Mutations in a minibinder designed against bacterial ferredoxin

The target was a bacterial ferredoxin: MVAAGFAKMGIETARRHVFLCPGPECCAREAGLATWDELKARLKACGAPALRTKAECLRICAGGPWMVVYPEGTWYGGVTPERCERIVKEHVEGGRPVAEWIVRTQPLEGGGA

The minibinder began as: SEMDEIIERFLAEIADASDEEMKEKLNAFRLRVLEERAREYARRGGSPESPRAFIRYIAELLLELLENNPRLSKFFEIEYN

Predicted starting complex, target first:
């Protein structure tokens, strides 16, 4: 409840939403949770206005931890804490997706189809 | 609306779902919501939706689901920073 209340306050300011799958199906749970903790720390340290969602299943059963950054719809695989730090710095804060780790881009503005 | 129907169907599907079934249904629901949001955007003439409007819509939906269905907190969390 308290965390949800803070998320509501952030809705008006957030420019990005980061989804993380921390396993256990896509990767070891402890590895996924380490990345989740790093994501929290990096977003707080950089001050970039972002929401983050920990979600248990993204339908990909290997290659995790998986991270998706919206609004671009950029999917990153194998996101270790070190990769997470760089993704937050370059993509979330800097607006530049980290091309070498992108597995897929699925923007939501492709309507009409 | 079509989004309302997607949400209502999901809520009915999870009423008796096991935790295992819930994971699959939640992921399918996420995809259906994202697809329908894109279609609603296109029906409004295709004008670019601002990143903040998109982020706000999805965040509000997820928060509402958690508030009305506390069981879902077991499967996802949403936080600001």

All structures and binding outcomes described here were predicted, and none was measured.

1. The mutant R30→M/E79→R ranked far higher than the starting design and became the parent sequence. In binder helix 2, R30 had only grazed target L58 and W75, whereas M30 lay lightly against target F19 and A55. Binder L31 now met target L58 and W75, and binder L34 reached target F19. On the binder's strand, R79 kept the backbone hydrogen bond to target R52 but replaced a salt bridge with a like-charge pairing. Better hydrophobic packing may have outweighed that cost, although neither mutation was tested alone.

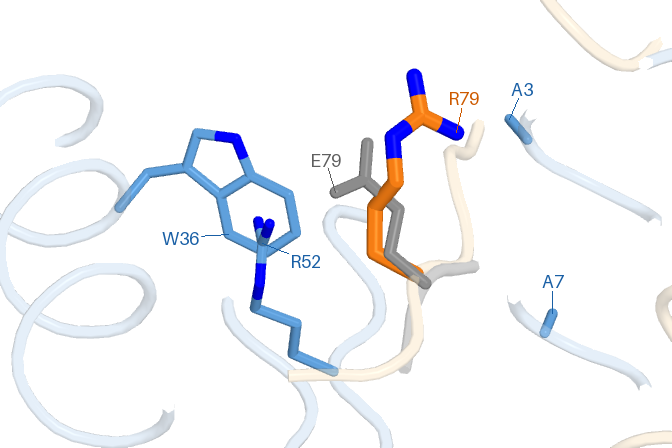
E79→R near target A3 and R52, with the old side chain gray, the new one orange and target residues blue. In every panel, a dashed line is a polar contact in that particular model; the discussion ignores those that don't recur across predictions.

2. E35→L/E77→R ranked lower than the parent sequence. L35, in helix 2, rested against target Q106, which the glutamate had only brushed. On the strand, R77 retained the backbone hydrogen bond to target K54, but lost the salt bridge to it and the contact with target W36. Placing a positive charge near that lysine may have contributed, though the two mutations' effects were not separated.

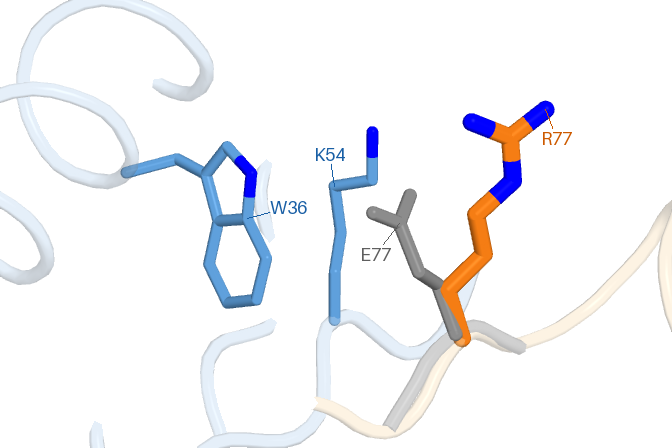
E77→R beside target W36 and K54.

3. With F54→M/A59→G, the design was far less likely to bind, by the model. In helix 3, F54 had lain against target Y70 and P71, while methionine met target L108 instead. Removing the A59 methyl group left little contact with target I11. Lost aromatic packing, or glycine's tendency to loosen a helix, could account for the drop.

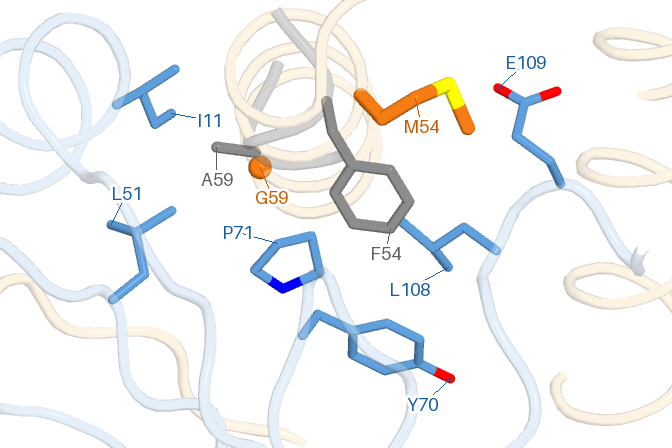
F54→M/A59→G with target I11, Y70, P71 and L108.

4. K23→P ranked far lower. The lysine in helix 2 had leaned on target E56, which proline hardly reached, and binder L31 and Y41 lost their contacts with target L58 and P71, respectively. Proline lacks a backbone amide hydrogen and may have distorted the helix carrying these residues.

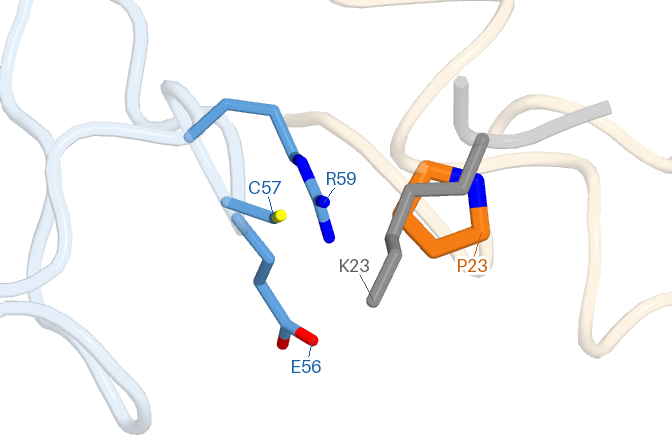
K23→P near target E56 and C57.

5. The model made F75→L/Y80→E far less likely to bind. In the parent sequence, F75 of helix 4 shared a backbone hydrogen bond with target E56. Y80, in the terminal loop, nestled among target G10, P49, A50 and L51 and hydrogen-bonded to target T13. The mutant could not be placed reliably, so its contacts were unknown, but a carboxylate probably suited the tyrosine's largely nonpolar site poorly.

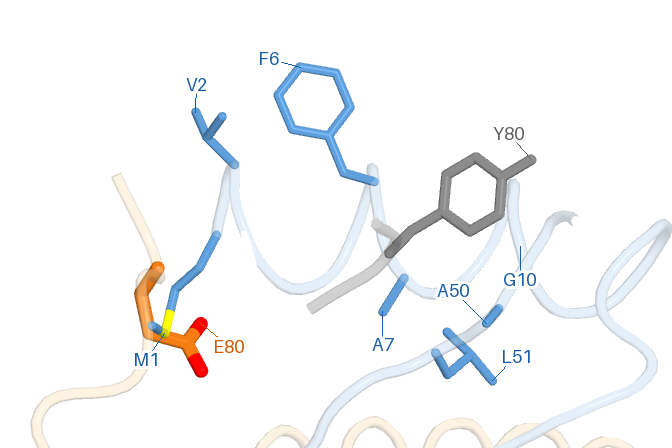
Y80→E, laid onto the parent's pose, near target F6, G10, A50 and L51.

6. A59→E ranked far below the parent sequence. The alanine in helix 3 had sat against target I11, and no dependable complex emerged with glutamate. A longer, charged side chain was presumably hard to accommodate at this close hydrophobic contact.

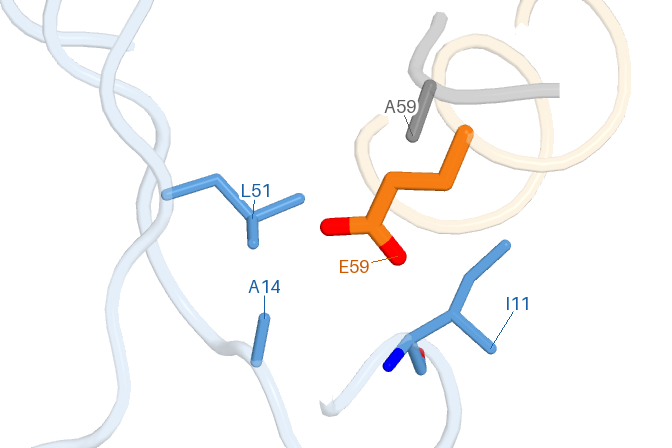
A59→E with target I11, A14 and L51.

7. L62→K was far less likely to bind, by the model. The leucine, also in helix 3, had contacted the ring of target F19, whereas the mutant's position on the target was uncertain. Burying a lysine charge there would be expected to carry a heavy desolvation cost.

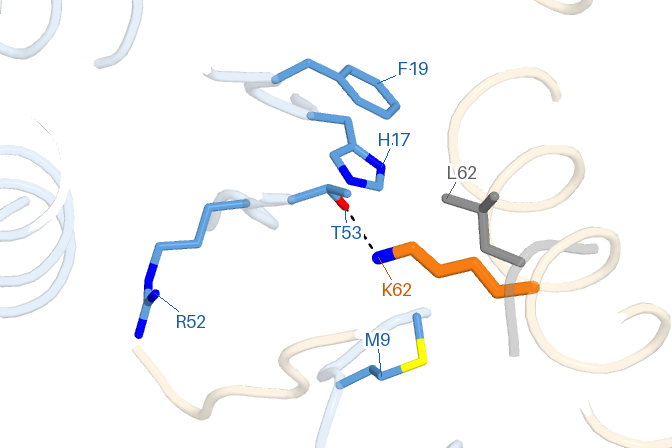
L62→K near target H17, F19 and T53.

8. The mutant I55→W/E77→Y ranked far lower. In helix 3, tryptophan kept the isoleucine's contacts with target A14 through H17 and added target L51, Y70 and P71. Binder L34, however, lost target F19 and Y70, and binder L31 lost target W75. Y77 stayed against target W36 and K54 without the salt bridge. The bulky indole may have gained its contacts by displacing helix 2, though it was not tested alone.

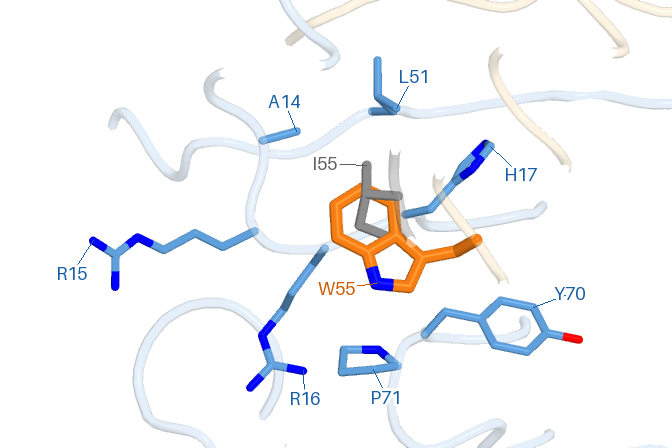
I55→W among target A14 to H17, L51, Y70 and P71.

9. N27→F left the design far less likely to bind, by the model. The asparagine in helix 2 had hydrogen-bonded to the backbone of target C57, which phenylalanine could only lie against. Binder L31 also parted from target L58, and binder Y41 and F54 from target P71. New contacts, including binder M30 with target A55, apparently did not compensate.

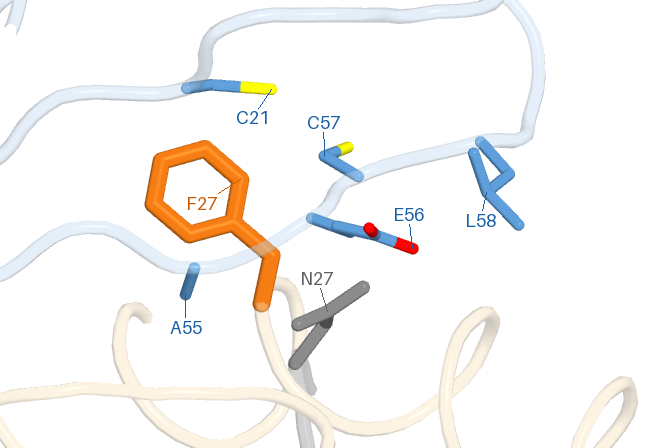
N27→F beside target A55, C57 and L58.

10. N81→D ranked higher and was carried into the parent sequence. The terminal asparagine had made hydrogen bonds with target A50 and R52. Aspartate instead formed a salt bridge with target R52 and touched target K44, while binder R79 no longer held its charge close to that arginine. Elsewhere, binder E35 gained a hydrogen bond to the backbone of target L108, and binder I78 met target L51. An acidic terminus appeared to complement this basic patch.

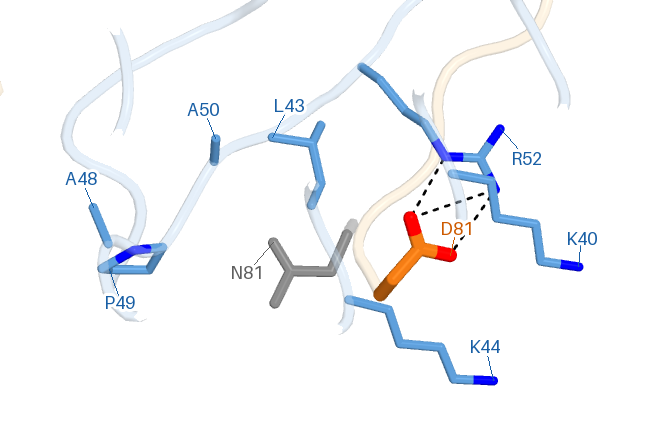
N81→D with target K44, A50 and R52.

11. I58→F ranked far lower than the new parent sequence. The isoleucine in helix 3 had made only glancing contact with target H17 and F19, and the mutant gave no trustworthy binding arrangement. Such light contact did not explain the loss, although the ring may have lacked room.

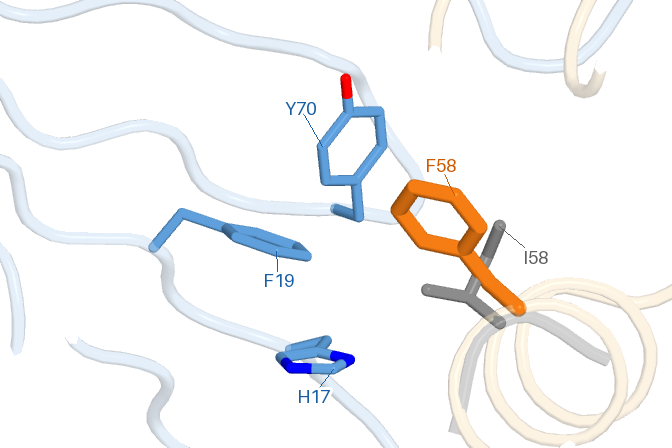
I58→F near target H17, F19 and Y70.

12. By the model, L31→T was less likely to bind. Leucine had reached from helix 2 to target L58, R59 and W75, but threonine kept no consistent contact. The shorter, more polar side chain probably could not cover this partly hydrophobic surface.

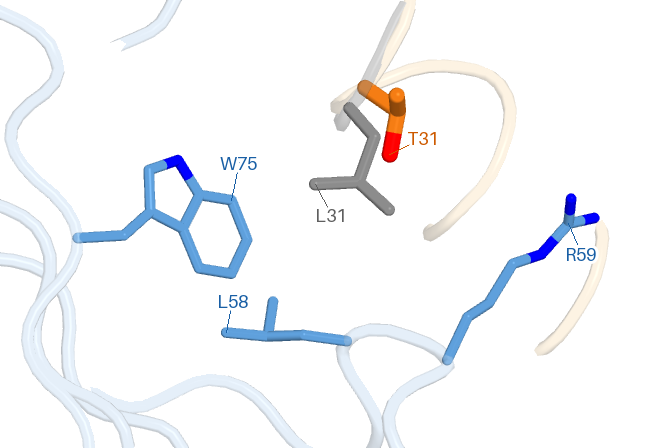
L31→T with target L58, R59 and W75.

13. P51→G/E77→K ranked higher and became the parent sequence. In helix 3, position 51 skimmed target P71 both before and after. K77 kept the backbone hydrogen bond and packing with target K54, but gave up the salt bridge and the contact with target W36. The contacts did not explain the gain, and neither mutation could be credited alone, but the salt bridge was evidently dispensable here.

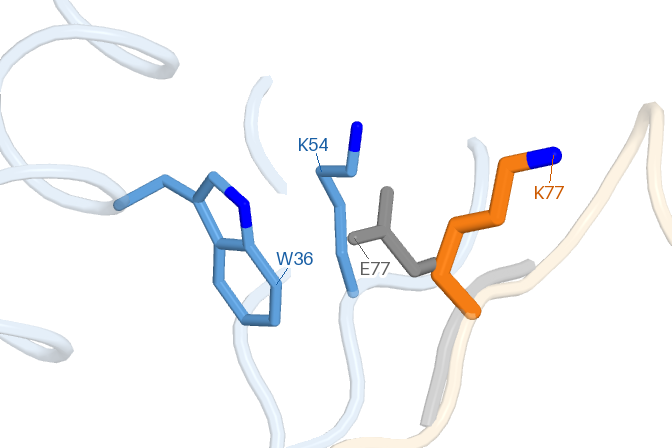
E77→K beside target W36 and K54.

14. E35→N/I78→P was far less likely to bind, by the model. E35 had hydrogen-bonded to target Q106 and the backbone of target L108, whereas asparagine kept only the contact with target P107. On the strand, P78 lost the isoleucine's packing against target H17 and L51. Either the missing hydrogen bonds or proline's poor fit in a strand could have been responsible.

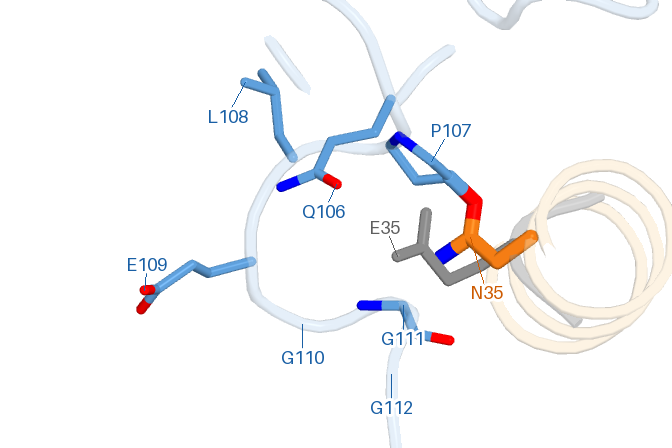
E35→N near target Q106, P107 and L108.

15. E24→Q/E35→D ranked about level with the parent sequence, which was retained. In helix 2, Q24 lost the salt bridge to target R59. D35 lost the hydrogen bond to target Q106 but preserved the one to the backbone of target L108, along with contact with target P107. Neither lost interaction therefore seemed essential.

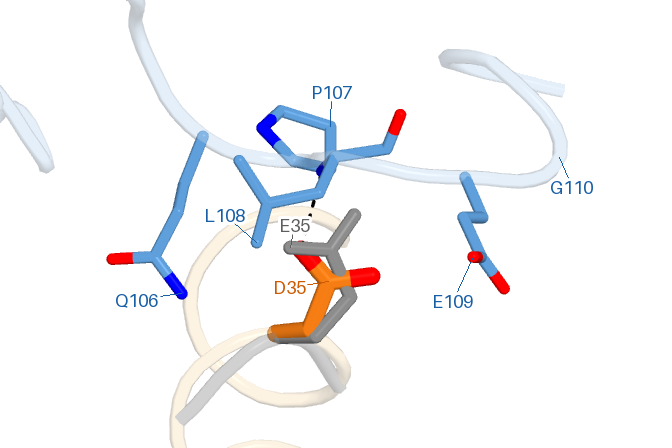
E35→D alongside target Q106, P107 and L108.

16. L34→N ranked far lower. The leucine in helix 2 had spanned target F19 and Y70, and with asparagine the binder could not be positioned with confidence. A small polar amide was probably a poor partner for these aromatic rings.

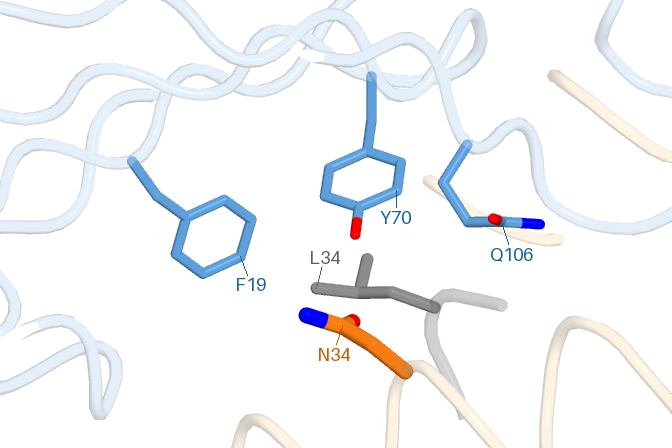
L34→N with target F19 and Y70.

The best design overall carried R30→M/P51→G/E77→K/E79→R/N81→D and ranked far higher than the start, with a confidently predicted interface. Its sequence was: SEMDEIIERFLAEIADASDEEMKEKLNAFMLRVLEERAREYARRGGSPESGRAFIRYIAELLLELLENNPRLSKFFKIRYD

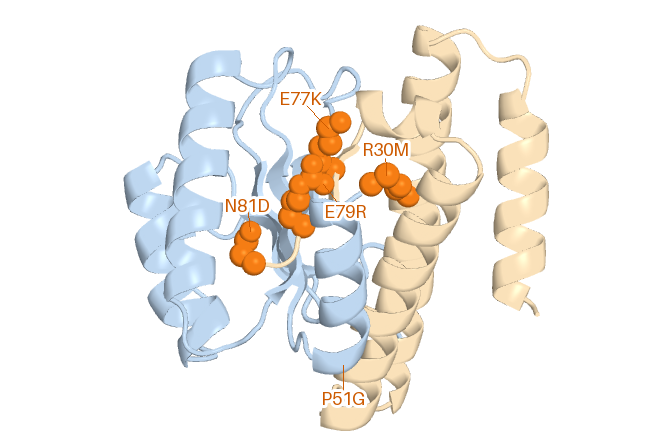
The final complex, with the target pale blue, the binder pale orange and side chains that differ from the start as orange spheres.

Against this ferredoxin, the predictions favored a hydrophobic face on helices 2 and 3. Binder L34 and L62 covered target F19, binder L31 reached target W75, and the small A59 fitted against target I11. Polar or charged replacements at each of these positions ranked lower. Binder M30 near target F19, F54 on target Y70 and P71, I55 along target A14 to H17, and Y80 beside target T13 also belonged to the favored interface, although the evidence for them came from paired mutations.

The predictions also favored a strand whose backbone paired with target K54 and R52 through binder positions 77 and 79, followed by an acidic residue at 81. Salt bridges from binder positions 24, 77 and 79 appeared optional, and either acidic side chain seemed acceptable at 35. The changes to avoid were charge in the hydrophobic face, phenylalanine at binder positions 27 and 58, proline at 23 and, less certainly, tryptophan at 55 and proline at 78.